Mutational study of a nanobody modelled against a Streptomyces DUF4111 protein

The target was a DUF4111 domain-containing protein from Streptomyces, possibly a single domain of it: MPAEDVARAVVAGVPGLLGELAEDTRNVLLTLARAWVTLDTGAVVPKGAAAGWALGRLPGEHRPALAHAREVYLGEAEENWGRVGPGRVADCAAYLAGRVRELAPGSG

The starting binder was a nanobody (VHH) of 116 residues: EVQLQASGGGLVQAGGSLRLSCAASRSLFVLKEMGWYRQAPGKQRELVASIGFFGDTNYPDSVKGRFAISRDNAENTVYLQMNSLKPEDTAVYYCNTLGSRRRDFWGQGTQVTVSS

Modelled complex:
Amino acid sequence: MPAEDVARAVVAGVPGLLGELAEDTRNVLLTLARAWVTLDTGAVVPKGAAAGWALGRLPGEHRPALAHAREVYLGEAEENWGRVGPGRVADCAAYLAGRVRELAPGSG
Amino acid sequence: EVQLQASGGGLVQAGGSLRLSCAASRSLFVLKEMGWYRQAPGKQRELVASIGFFGDTNYPDSVKGRFAISRDNAENTVYLQMNSLKPEDTAVYYCNTLGSRRRDFWGQGTQVTVSS
Repeated sequence: MPAEDVARAVVAGVPGLLGELAEDTRNVLLTLARAWVTLDTGAVVPKGAAAGWALGRLPGEHRPALAHAREVYLGEAEENWGRVGPGRVADCAAYLAGRVRELAPGSG
Repeated sequence: EVQLQASGGGLVQAGGSLRLSCAASRSLFVLKEMGWYRQAPGKQRELVASIGFFGDTNYPDSVKGRFAISRDNAENTVYLQMNSLKPEDTAVYYCNTLGSRRRDFWGQGTQVTVSS
């Protein structure tokens, strides 16, 4: 488990991170996935592994955006958010942010 | 205001220690992996320490065991503790984010000079 103050700082940072979604889509999605796995499991893993973990837990409608982020990060695909669509990107980011927020100590 | 400000450099004898600090704006620090880089004259800039937002650290072999990176999330500050310094550690040291589209902005560095 990360220290409670570290977890609070991460959750407090989510709104600012979401504000970067349009300009830094891959990194925002991967960072949210990394935050989720670490807050949920206590394990700190590389972004690729974090995305893999989150893909196994996402509803199907949110998987395409995170899968693309992971594939680009791993060098397996050319980055193209137009194919995923901005609506899917936004919905995926919102879902991931929700999972991170639910794991905050003393969430309210 | 100031987006990345590295400080704490100076002249030190071999075997000595220095602690560098870097104040970052919130947008460059929160949920970002942070790193210290160095550049000696005539050489390319190289990463010498990195720290993730959960505190996970990484170092190249040239400084492993001698350098320690840390972060203070409340103060948006990252530190580099440098021990057992060698003349080859002489360089300008910079802090920045890793893996972001911010790679072209470096700010001012801080000079570290290690004399024998």

The site was largely helical, combining nonpolar target residues such as Val6, Val10 and Leu17 with charged ones such as Glu20, Glu23 and Arg34. Numbering runs sequentially along each chain and follows no antibody scheme. All structures and binding effects described here were computed, and none was measured. Each design was made by mutating the running best, initially the starting nanobody, and was compared with it.

The Leu31 to Gly variant, altered in CDR1, was predicted to lose strength against the running best. Leu31 had rested against target Val10, Gly13 and Leu17, and without it no reliable binding mode emerged. Glycine has no side chain, so it presumably left this nonpolar patch uncovered.

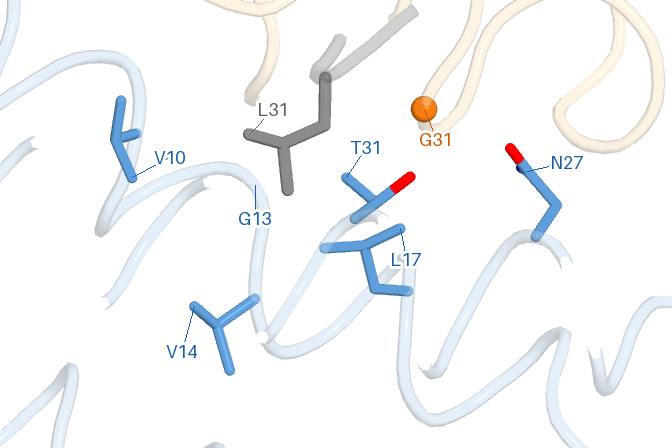
Leu31 to Gly near target Val10, Gly13, Val14 and Leu17, with the old side chain in gray, the new residue in orange and target residues in blue. These views use one predicted model apiece and draw its polar contacts as dashes; the discussion ignores those that don't recur across predictions.

For Val30 to Asn in CDR1 with Arg101 to Ser in CDR3, the predicted affinity improved. Asn30 kept valine's contact with target Gly13 and added a hydrogen bond to its backbone. Arg101 had lain against target Glu23, hydrogen bonding to its backbone, whereas Ser101 bonded to Asp24 through both backbone and side chain. The binder's Ser100 also gained a hydrogen bond to Asp24. Small polar groups appeared to suit these exposed partners, although neither mutation could be credited alone. Both were carried forward.

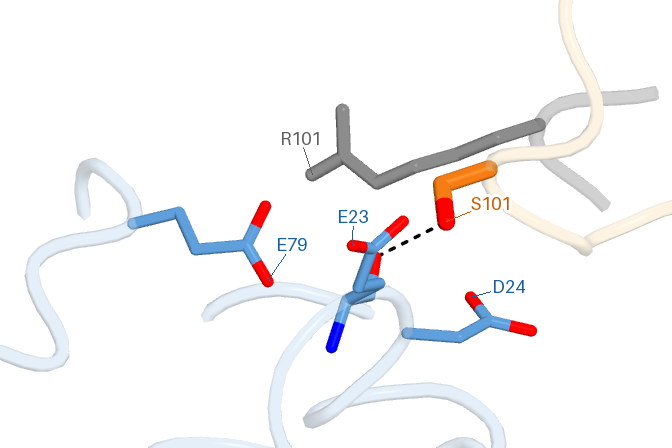
Arg101 to Ser with target Glu23, Asp24 and Glu79.

When Arg26 to His in CDR1 and Gly99 to Leu in CDR3 were introduced, the modelled complex was much weaker. Neither residue at position 26 made a lasting target contact. Gly99 had only grazed target Asn27 and Lys47, while Leu99 pressed against Asn27. The binder's Arg102 gained a salt bridge to Glu23, but Ser100 and the Ser101 backbone lost their hydrogen bonds to Asp24. Added bulk may have displaced CDR3, though His26 could also have contributed.

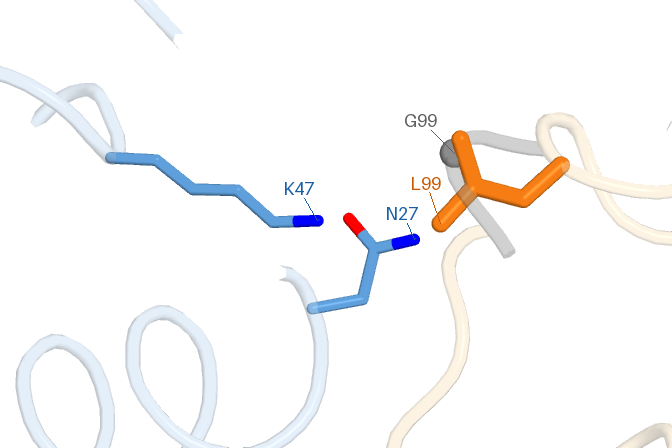
Gly99 to Leu with target Asn27 and Lys47.

Modelling Lys32 to Leu in CDR1 suggested far poorer binding. Lysine had formed a salt bridge with target Glu20, and the variant could not be placed with confidence. Leucine offers a carboxylate neither charge nor hydrogen bonds, which probably explained the loss.

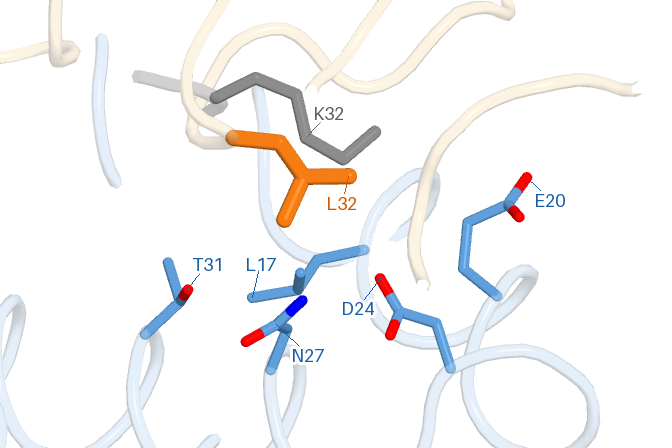
Lys32 to Leu with target Leu17, Glu20, Asp24 and Asn27.

The Leu31 to Ser variant was predicted to lose a great deal of strength. No dependable structure replaced the one in which leucine covered target Val10, Gly13 and Leu17. Serine is small and polar, and like glycine it seemed unable to supply the hydrocarbon surface that this patch favored.

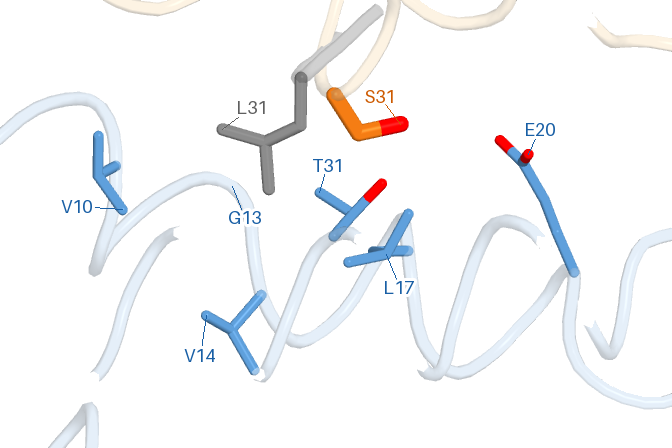
Leu31 to Ser, laid onto the earlier design's pose, with target Val10, Gly13, Val14 and Leu17.

With Lys32 to Trp, the expected affinity declined sharply, and the binder's position became uncertain. Tryptophan, like leucine, could not reproduce the salt bridge to target Glu20. That two such different side chains both fared poorly pointed to the missing positive charge.

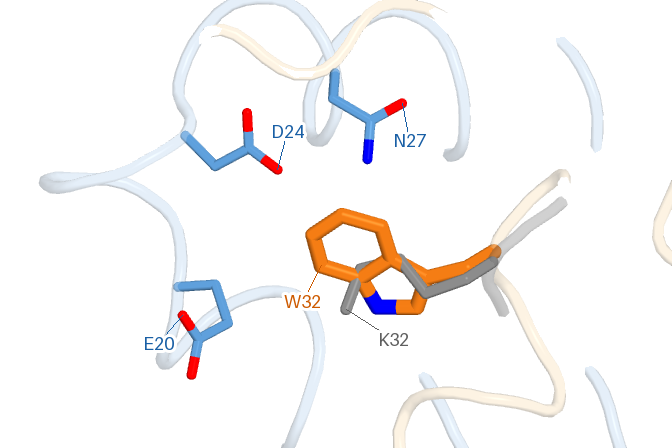
Lys32 to Trp with target Glu20, Asp24 and Asn27.

When Arg26 to Leu was combined with Gly99 to Gln, the predicted complex was much weaker and had no well-defined arrangement. The original residues had made little or no contact with the target, so lost side-chain interactions did not explain the result. Glutamine may have crowded the space beside target Asn27, but the paired mutations left that unresolved.

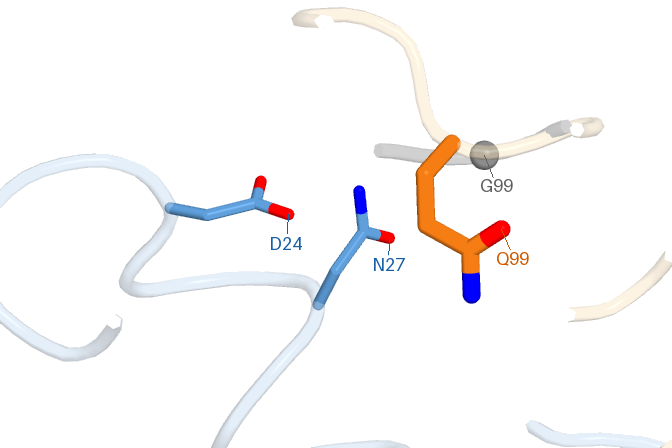
Gly99 to Gln with target Asp24 and Asn27.

Calculations on Asn30 to Phe with Gly99 to Tyr indicated far poorer binding, and gave no trustworthy geometry. Phenylalanine could not repeat asparagine's hydrogen bond to the backbone of target Gly13, and tyrosine put a large ring where glycine had skimmed Asn27 and Lys47. Either mutation could have been responsible.

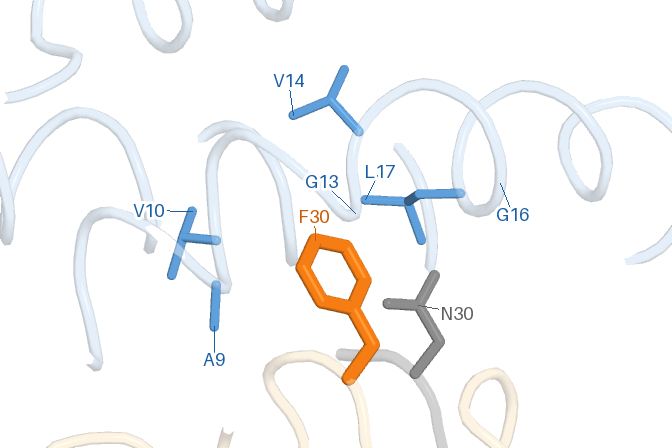
Asn30 to Phe with target Ala9, Val10, Gly13 and Leu17.

The variant carrying Arg26 to Leu alone was predicted to lose strength. Position 26 still had no persistent target contact, but its CDR1 neighbors changed partners. Ser27 gained a hydrogen bond to target Glu20 and Leu28 settled against Gly16 and Glu20, while Asn30 lost its hold on Gly13. Arg26 may therefore have helped to position the loop. The decline was smaller than with Gln99 also present, suggesting that glutamine had carried a cost of its own.

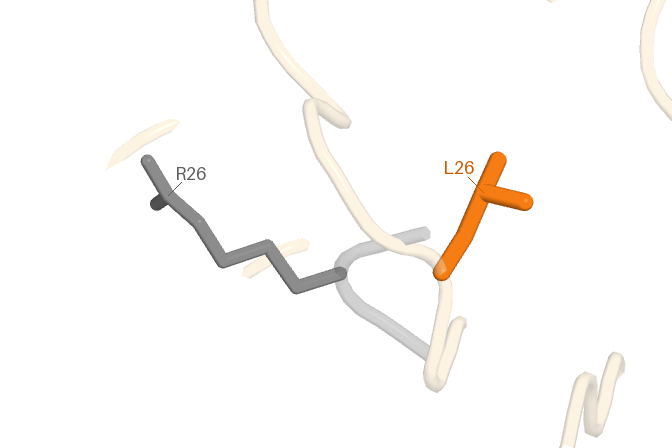
Arg26 to Leu, with the old binder laid onto the new pose and no target residue close enough to be drawn.

For Phe53 to Val in CDR2, the computed affinity hardly departed from that of the running best. The ring had lain against target Ala9 and Val10, whereas valine only brushed Val6, Val10 and Arg34. That packing apparently contributed little, and with no gain from the mutation, Phe53 was retained.

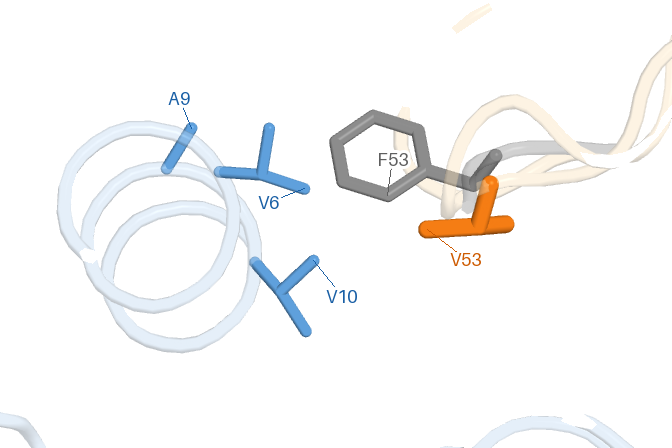
Phe53 to Val with target Val6, Ala9 and Val10.

When Ser100 to Gly was introduced in CDR3, the modelled complex was weaker. Serine had hydrogen bonded to target Asp24, while glycine made only marginal contact with Asp24 and Asn27. This single mutation supported a real role for the hydroxyl, although greater loop flexibility may also have mattered.

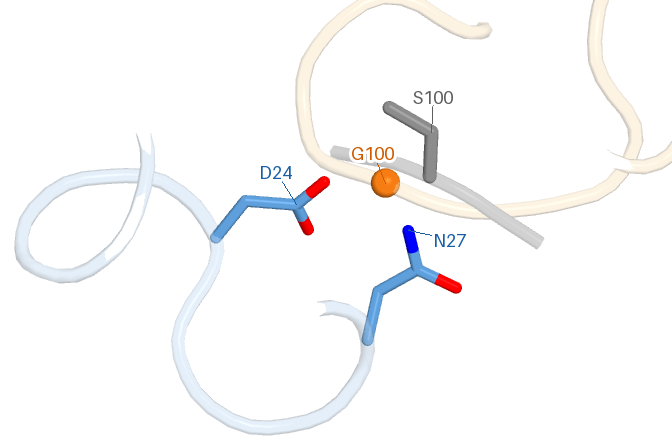
Ser100 to Gly with target Asp24 and Asn27.

Modelling Asp56 to Lys in CDR2 suggested far poorer binding. Aspartate had formed a salt bridge with target Arg34 and touched Val44, and the lysine variant found no convincing placement. Reversing the charge probably turned attraction to Arg34 into repulsion.

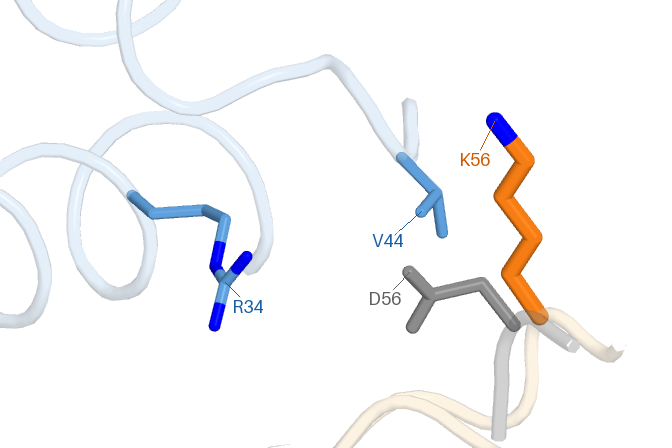
Asp56 to Lys with target Arg34 and Val44.

The Phe54 to Trp variant, also in CDR2, was predicted to gain strength over the running best. Phenylalanine had sat among target Pro2, Val6, Val10, Ala35, Thr38 and Val44. Tryptophan kept these contacts, reached Ala7 and Leu39, and hydrogen bonded to the backbone of Arg34, while the binder's Phe53 also came to rest on Arg34. The larger indole seemed to fill this mostly nonpolar pocket more completely, and its ring NH offered a donor that phenylalanine lacks. Trp54 was carried forward.

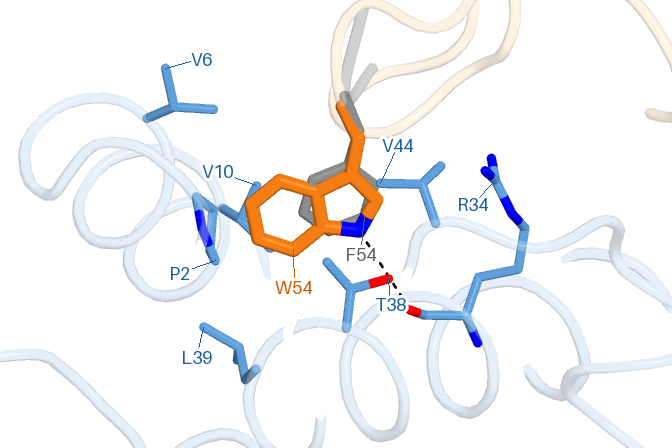
Phe54 to Trp with target Pro2, Val6, Val10, Arg34, Thr38, Leu39 and Val44.

With Asn30 to Gln and the CDR2 mutation Gly52 to Asp, the predicted affinity fell steeply. Gln30 touched target Ala9 instead of bonding to Gly13. Asp52 formed a salt bridge with Arg34, which glycine had scarcely reached, but the binder shifted. Phe53 left target Thr31, Arg34 and Ala35 for Ala9, and Trp54 picked up packing against Thr31 and Arg34. The new salt bridge evidently did not compensate, though the loss could not be assigned to either mutation.

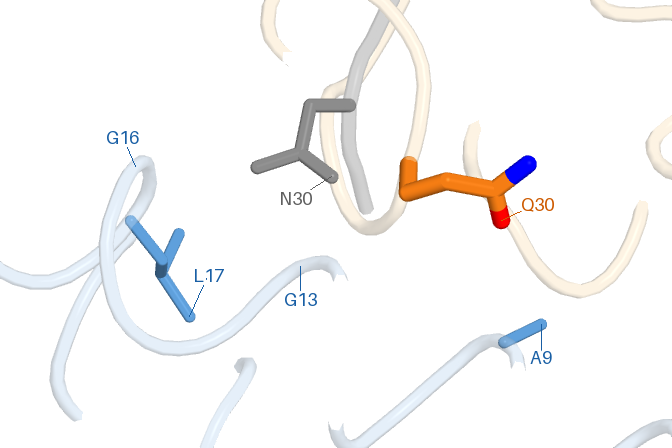
Asn30 to Gln with target Ala9, Gly13, Gly16 and Leu17.

When Asn30 to Tyr was introduced alone, the computed complex was much weaker and its geometry unresolved. Asparagine had fitted against target Gly13, where the lack of a side chain allows a close approach to the helix backbone. A ring was probably too large, consistent with the earlier designs containing Phe30 and Gln30.

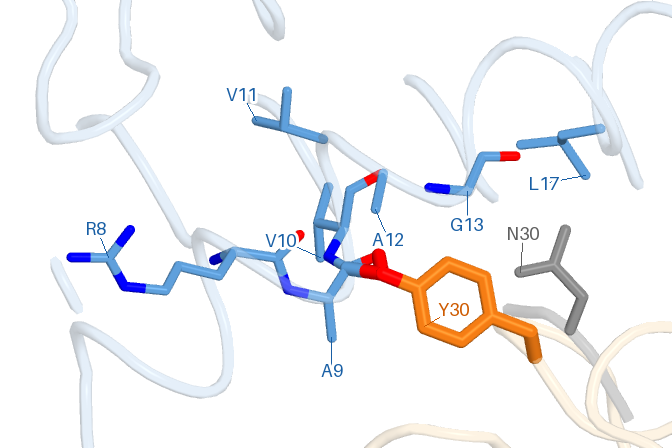
Asn30 to Tyr with target Ala9, Val10, Ala12, Gly13 and Leu17.

Calculations on Leu31 to Asn with Lys32 to Gln indicated far poorer binding, with no credible binding mode. The amides replaced both the nonpolar cover over target Val10, Gly13, Val14 and Leu17 and the charge paired with Glu20. Earlier single mutations at each position suggested that both losses mattered.

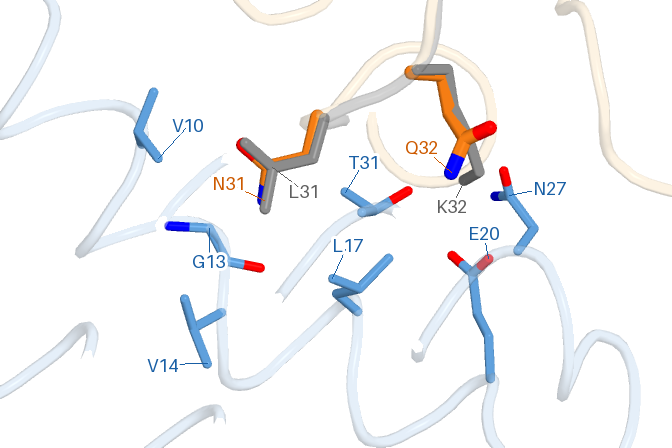
Leu31 to Asn and Lys32 to Gln, laid onto the earlier design's pose, with target Val10, Gly13, Val14, Leu17 and Glu20.

The best design overall combined Val30 to Asn, Phe54 to Trp and Arg101 to Ser. It was predicted to bind far better than the starting nanobody, with moderate confidence in the modelled interface.

Its sequence was: EVQLQASGGGLVQAGGSLRLSCAASRSLFNLKEMGWYRQAPGKQRELVASIGFWGDTNYPDSVKGRFAISRDNAENTVYLQMNSLKPEDTAVYYCNTLGSSRRDFWGQGTQVTVSS

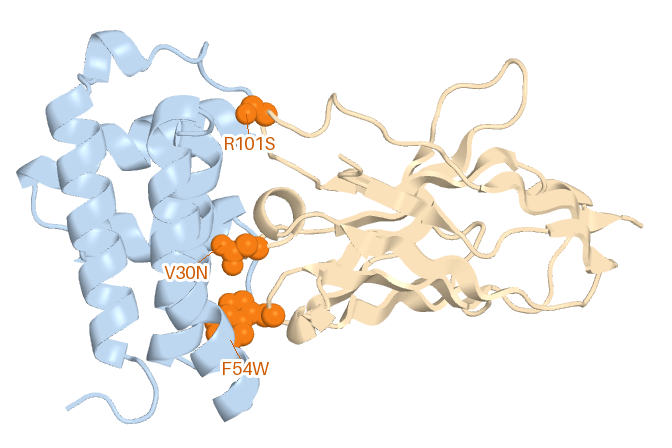
The whole final complex, with the target in pale blue, the binder in pale orange and the side chains that differ from the start as orange spheres.

Overall, the predictions favored a binder with nonpolar anchors and matched charges. Leu31 covered the target patch from Val10 to Leu17, and Trp54 filled the pocket lined by Val6, Ala35 and Thr38, while position 53 tolerated a smaller nonpolar residue. A positive side chain was favored at position 32, facing target Glu20, and a negative one at position 56, facing Arg34. Compact hydrogen-bonding residues suited the remaining contacts, with Asn30 at target Gly13 and Ser100 and Ser101 at Asp24, although Asn30 and Ser101 were only introduced together. The binder's Arg102 also paired with Glu23 in the final model, but was never mutated.

The predictions argued against small or polar residues at position 31, removing the charge at 32 or reversing it at 56, adding bulk at 30, and dropping the hydroxyl at 100. They also favored keeping Arg26, despite its lack of steady target contact, and, less certainly, Gly52 and Gly99, which were only replaced alongside other mutations.